# Design review: an antibody Fv against a DUF2188 domain-containing protein

The target was a DUF2188 domain-containing protein, possibly a single domain of it.

Target sequence: MSNKERKIYHVTKDGDQWKVKSPSNQRASGRHEKKQQAIEQARDLAKSQDFSQVIVHGLDGRIQNEWTYGKDPYPPKG

Starting Fv: VH: QVQLVQSGSEVKKPGASVTVSCKASGYTFTRNLIHWVRQAPGQGLEWIGWIYPPDGFVNYGQKFEDRVSMTRETSISTAYMELRSLRSDDTAVYYCLTYPVERGRLRDYWGQGTLVTVSS VL: DIQMTQSPSTLSASVGDRVTITCRASQTVNNYLAWYQQKPGKAPNILIYKASNLANGVPARFSGGGSGTEFTLTISGLQPDDFATYYCQQYDSLPLTFGQGTKVEIK

In silico complex, binder last:
Amino acid sequence: MSNKERKIYHVTKDGDQWKVKSPSNQRASGRHEKKQQAIEQARDLAKSQDFSQVIVHGLDGRIQNEWTYGKDPYPPKG
Amino acid sequence: QVQLVQSGSEVKKPGASVTVSCKASGYTFTRNLIHWVRQAPGQGLEWIGWIYPPDGFVNYGQKFEDRVSMTRETSISTAYMELRSLRSDDTAVYYCLTYPVERGRLRDYWGQGTLVTVSS
Amino acid sequence: DIQMTQSPSTLSASVGDRVTITCRASQTVNNYLAWYQQKPGKAPNILIYKASNLANGVPARFSGGGSGTEFTLTISGLQPDDFATYYCQQYDSLPLTFGQGTKVEIK
């Protein structure tokens, strides 16, 4: 049963800005003019969590970048 | 072989809601976004939104944000799109699609489409 | 929203012709531009991604060009299977947006 074990911060380009958001939050964690600024915020937020990821989405459906912080108690099954 | 199988066609009245399902097989459901796109009869394509199955992260087109909900059930590799407060101009074929990670060149996989007809 | 405008809306061509479809974005989309083909009664399928890369299984007679705000799809040596509607789509920023389509018809 996977539950609460992983906080994921998503980085997406929304209009002219790069948005940082997690589904567990009602509001975006930040909006930035530059991609790298959004990545830096997302990674800083993730590092403060017990187990977390940062995912930069390519809007073609591919993940452009991914970072994982802490220990994954339920490794991906496939 | 990657396959997306959608639920069957629906006829609805204005003001109702519809949910279209999209069952995926042949690839890792939890590593790929599912997009939803619609096409009104004789018209072009319109992006509705996408969902990231592992945590349910969604992004909706602004036009749909107040009326659409996208969810998934990872245990059965199925995505869902609900559209509420239907209007006649929501009549369209609704597609799910994905771009599974594969070696080499990109490929898309689309569901067969679900016709939703909204009429009095 | 980034508006995508295709031209022409319809073109008539013969088997063997070279055809070019143009797509213009209302602001730069860098090279995050895809082309799709759709036949009547069927779902679309991707032909080109990242402006010029052939998608898996797409014949070499299809090619993409351009960057920024101006893009082209070229079909060299049109085949009977190529009479269809073509859509460009930007995926540089949300929301994803499509062009209005270009129908390629038999002359």

The site comprised a strand surface, including I8, H10, T12, K13, K21, I55 and H57, and nearby loops carrying G15, P23 and G58 to I63. Target residues have no prefix, while H: and L: mark the binder's heavy and light chains, each numbered sequentially.

All structures and binding outcomes here were computed, not measured. Each trial applied one or two swaps to the parent, the best design at that point.

## 1. H:Y52F

Variant H:Y52F was predicted to be an improved binder and became the parent. This CDR-H2 ring lay against H10, I55 and H57 with or without its hydroxyl, and H:R31 gained a salt bridge to E66. A less polar ring may have suited the partly hydrophobic patch better.

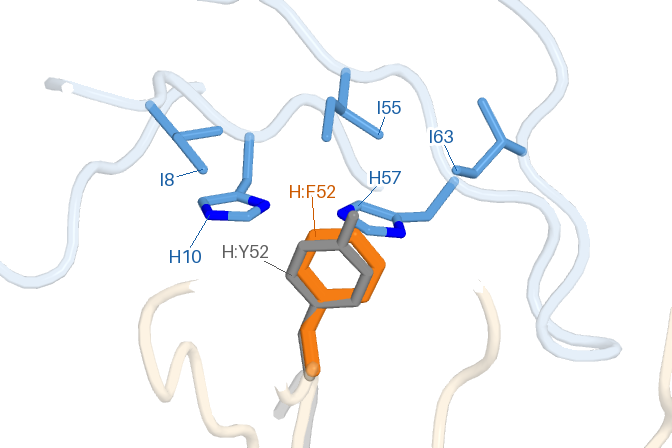
H:Y52F near I8, H10, I55, H57 and I63, with the old side chain gray, the new one orange and target residues blue. Each close-up shows one of several predicted models, with close polar atoms joined by dashes; only those that persist from model to model count as bonds in the text.

## 2. L:S93G

The L:S93G variant, set against the parent, was a weaker binder in the prediction and was dropped. The CDR-L3 serine had rested on G15, whereas glycine only grazed K13 and L59. The lost packing or a more flexible loop could account for the decline.

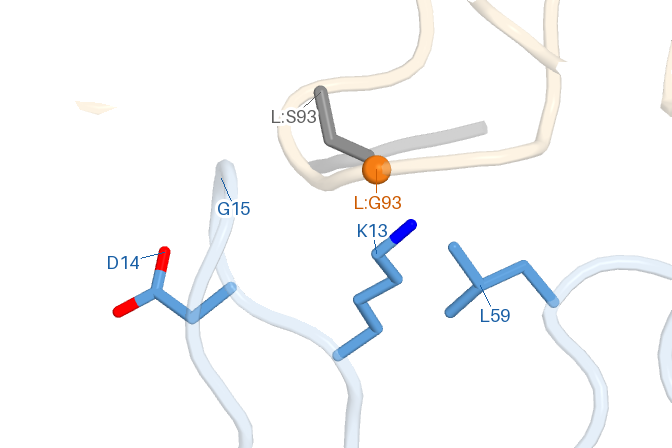
L:S93G beside K13, G15 and L59.

## 3. H:F57Q

The computed binding verdict on H:F57Q was much worse, so the parent stayed. The CDR-H2 phenylalanine had covered H10, T12, K21 and P23, but the variant could not be placed reliably. Flexible, polar glutamine was probably a poor substitute for that broad ring.

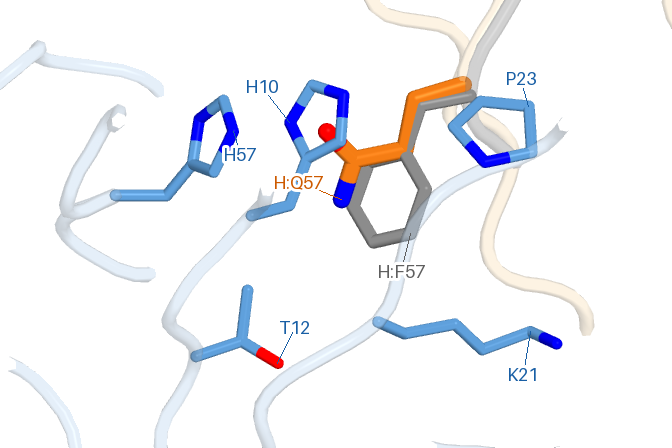
H:F57Q laid onto the parent's pose, near H10, T12, K21 and P23.

## 4. L:D92N

Put simply, L:D92N left predicted binding about as before, and it was not kept. Neutralizing this CDR-L3 aspartate removed its salt bridge to K13, leaving marginal contact with K13 and L59. The hydrogen bond from H:N59 to K19 also disappeared, suggesting that neither link was essential.

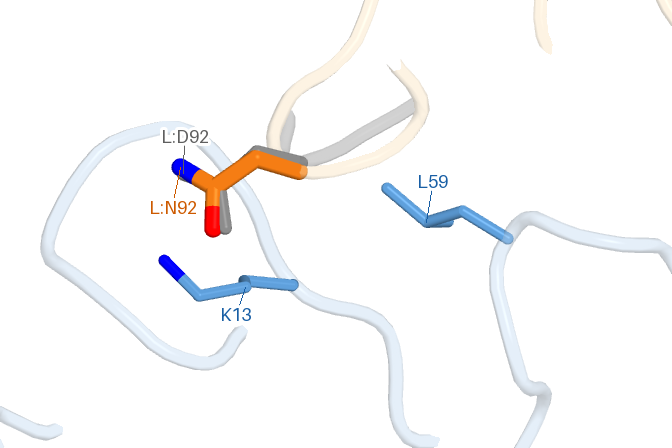
L:D92N beside K13 and L59.

## 5. H:D55F

Variant H:D55F was modelled as a severely compromised binder and was discarded. The CDR-H2 aspartate had hydrogen-bonded to H10 while touching I8 and P23. No dependable pose emerged with phenylalanine, which is bulkier and whose ring cannot make that bond.

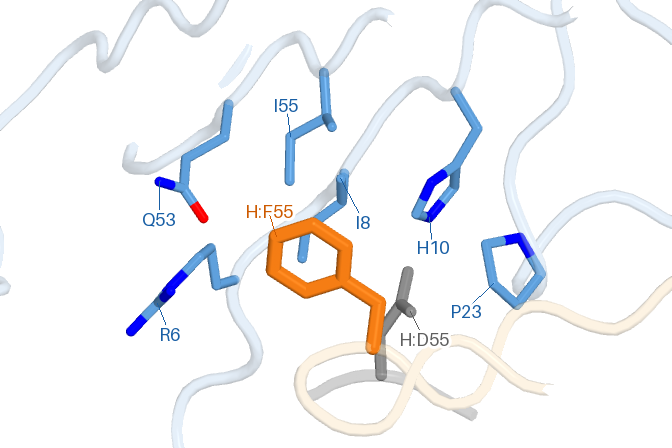
H:D55F laid onto the parent's pose, near I8, H10 and P23.

## 6. H:D55W

Against the parent, H:D55W was a far weaker predicted binder and was also discarded. Again the binding geometry was uncertain. Tryptophan can donate a hydrogen bond but cannot replace aspartate as an acceptor. Both aromatic swaps pointed to a need for small size, charge or the H10 bond, without separating these possibilities.

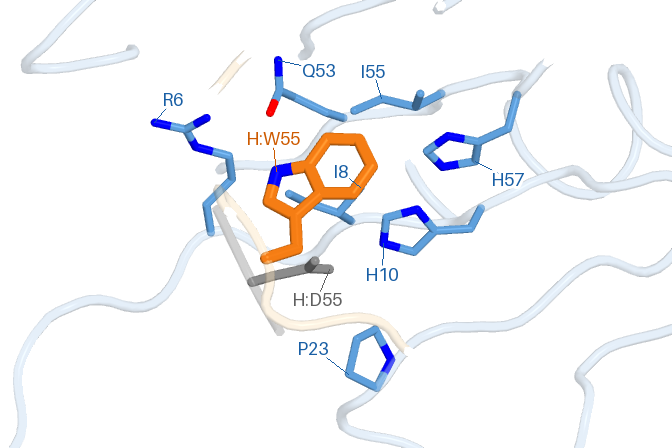
H:D55W laid onto the parent's pose, near I8, H10, P23 and I55.

## 7. H:F57V

The verdict on H:F57V was worsened predicted binding, and the parent stood. Valine retained H10 and P23 but no longer packed against T12 or K21. The H:V58 backbone gained a hydrogen bond to K21, while the bridge from H:R31 to E66 was lost. The penalty was milder than with glutamine, suggesting that hydrophobicity supplied part of what the ring offered and reach supplied more.

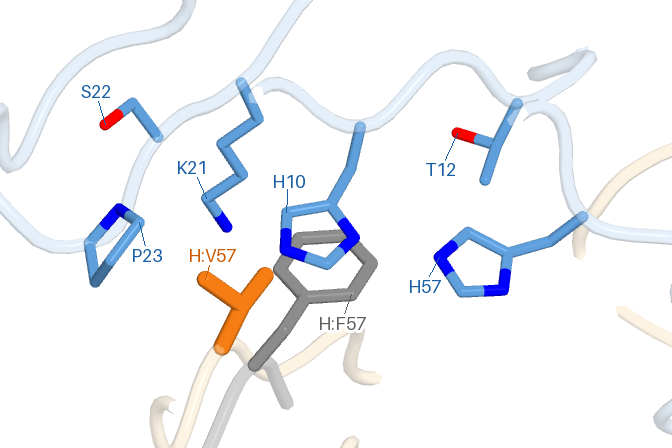
H:F57V among H10, T12, K21 and P23.

## 8. H:R31N and H:F52R

Together, H:R31N and H:F52R were predicted to make the Fv stick far less tightly, and neither was kept. In the parent, H:R31 of CDR-H1 had paired with E66, and H:F52 had contacted H10, I55 and H57. The variant gave no trustworthy pose. Losing the salt bridge, putting a charge in the ring's place, or both could have been responsible.

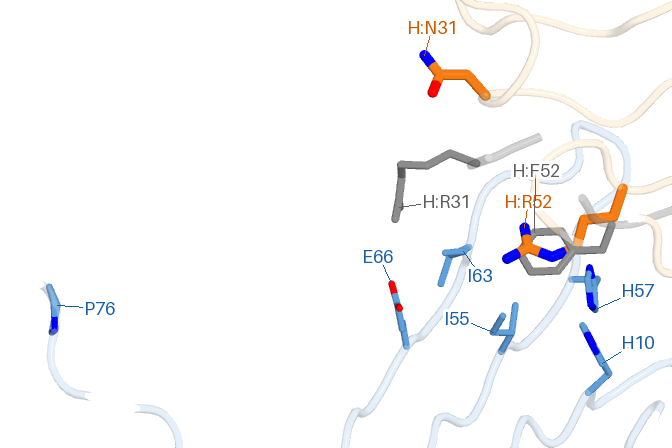
H:R31N and H:F52R with H10, I55, H57, I63 and E66.

## 9. H:L33A

Variant H:L33A behaved as an improved binder in the prediction and became the parent. Alanine preserved this CDR-H1 position's contact with G61. H:H35 now packed against D60 and hydrogen-bonded to its backbone, and H:W50 bonded to the backbone of L59. In exchange, H:W50 lost its packing on T12, L:Y91 its packing on D60, and H:N59 its bond to K19. The smaller side chain plausibly let the target loop settle closer to the heavy chain.

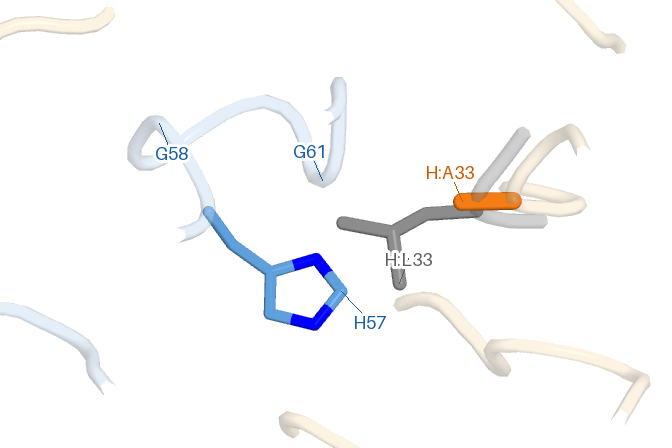
H:L33A near H57, G58 and G61.

## 10. L:Y91L and L:S93N

The variant carrying L:Y91L and L:S93N was a stronger predicted binder than the parent and replaced it. Both old CDR-L3 residues had only brushed L59. The new leucine packed against D60, while the asparagine lay at the fringe of K13, G15 and L59. The contacts hinted at a better fit for leucine, but neither swap was tested alone, so the gain belonged to the pair.

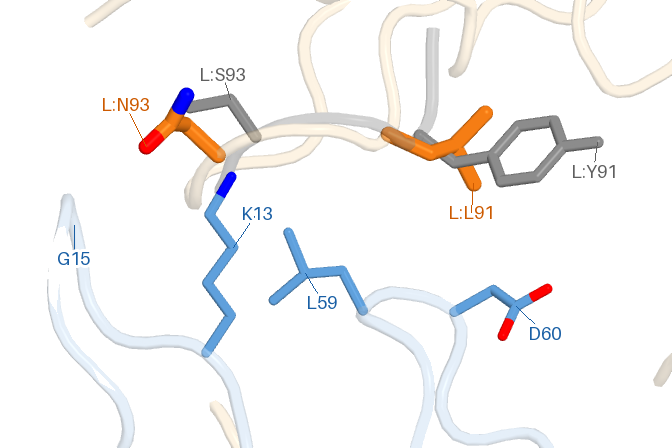
L:Y91L and L:S93N with K13, G15, L59 and D60.

## 11. H:P54L

The computed verdict on H:P54L was improved binding, and the swap was carried forward. The CDR-H2 proline had scarcely reached I8, whereas leucine packed against it. A longer aliphatic side chain meeting an isoleucine likely added hydrophobic contact, though freeing the backbone may also have helped.

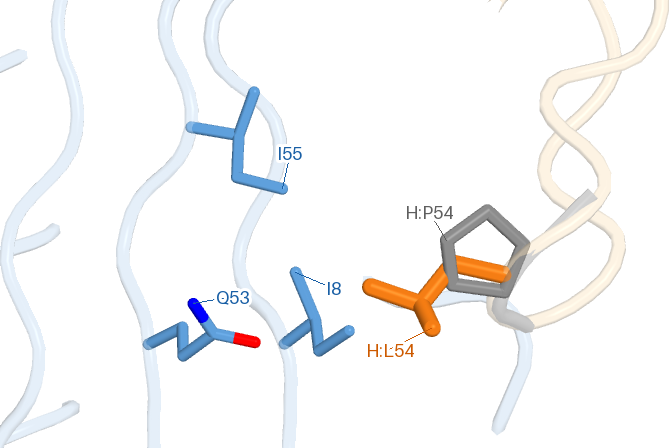
H:P54L beside I8, Q53 and I55.

## 12. L:L33A

With L:L33A, the Fv was expected to stick much as before, so the parent was retained. Neither leucine nor alanine at this CDR-L1 position made consistent contact with the target, which fit the neutral result.

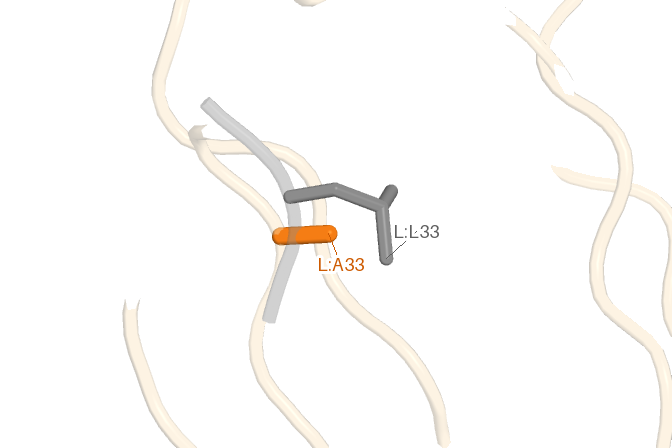
L:L33A, with no target residue close enough to draw.

## 13. H:H35R

Variant H:H35R was modelled as a compromised binder and was dropped. Arginine still touched D60 from CDR-H1 but lacked histidine's hydrogen bond to its backbone. The H:Y99 backbone also lost its bond to R62. Hydrogen-bond geometry apparently mattered more here than offering a positive charge to an acidic residue.

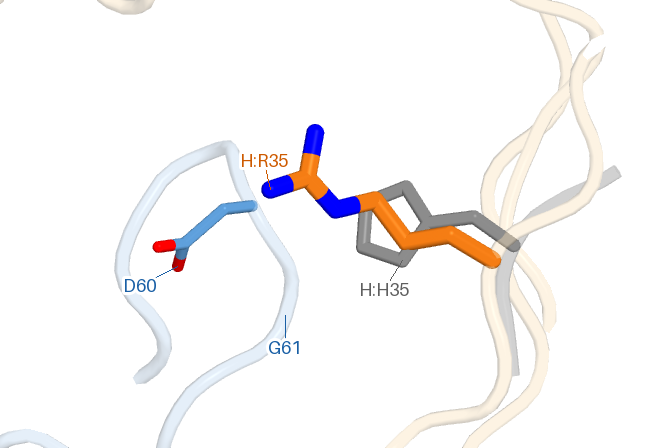
H:H35R beside D60 and G61.

## 14. H:V101I

Set against the parent, H:V101I was a roughly equivalent predicted binder and was not adopted. The CDR-H3 valine had only skimmed R62. Isoleucine made a backbone hydrogen bond to it while H:Y99 lost its own, so one bond may simply have replaced another.

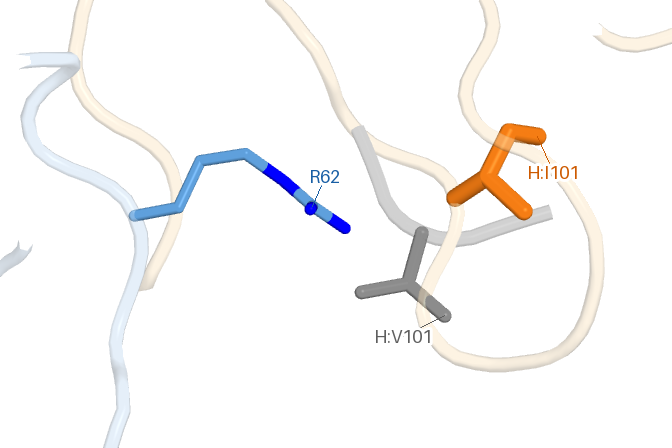
H:V101I next to R62.

## 15. H:L106P

The predicted binding verdict on H:L106P was steady, and the parent remained. Proline gave up this CDR-H3 leucine's packing against R62, and the H:Y99 backbone bond to R62 went too. These losses did not explain the neutral outcome, unless R62 contributed little.

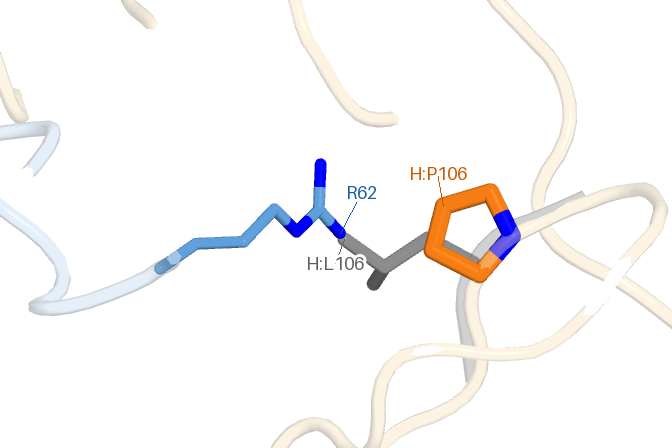
H:L106P next to R62.

## The resulting design

The best design came from trial 11 and combined H:L33A, H:Y52F, H:P54L, L:Y91L and L:S93N. It was predicted to bind far better than the starting Fv, and its interface was modelled with confidence.

Final Fv: VH: QVQLVQSGSEVKKPGASVTVSCKASGYTFTRNAIHWVRQAPGQGLEWIGWIFPLDGFVNYGQKFEDRVSMTRETSISTAYMELRSLRSDDTAVYYCLTYPVERGRLRDYWGQGTLVTVSS VL: DIQMTQSPSTLSASVGDRVTITCRASQTVNNYLAWYQQKPGKAPNILIYKASNLANGVPARFSGGGSGTEFTLTISGLQPDDFATYYCQQLDNLPLTFGQGTKVEIK

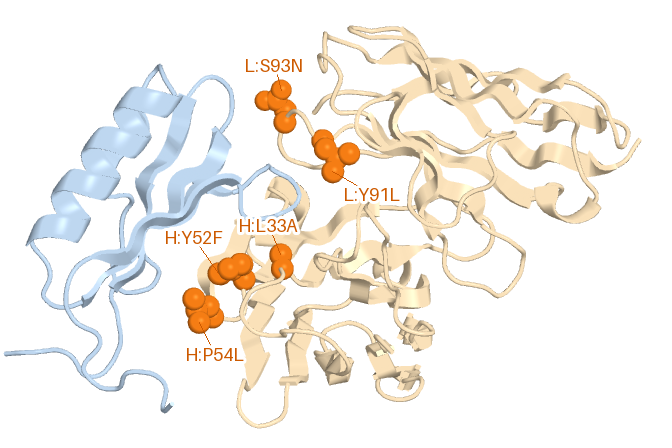
The final complex, with the target pale blue, the binder pale orange and side chains changed from the start as orange spheres.

## What this target wants

On the strand surface, the predictions favored hydrophobic CDR-H2 packing around a small polar anchor. That meant phenylalanine at H:52 against H10, I55, H57 and I63, leucine at H:54 against I8, and phenylalanine at H:57 across H10, T12, K21 and P23, with aspartate at H:55 bonding to H10.

At the L59 to G61 loop, they favored a small residue at H:33, with H:H35 and H:W50 bonding to the target backbone. L:L91 and L:N93 were favored as a pair. L:L94 and L:L96 contacted L59 but were never varied, and the salt bridge from H:R31 to E66 was never tested alone. The K13 salt bridge and the R62 contacts appeared more dispensable.

The predictions argued against bulky aromatics at H:55, smaller or polar replacements at H:57, arginine at H:35, glycine at L:93, and combining H:R31N with H:F52R.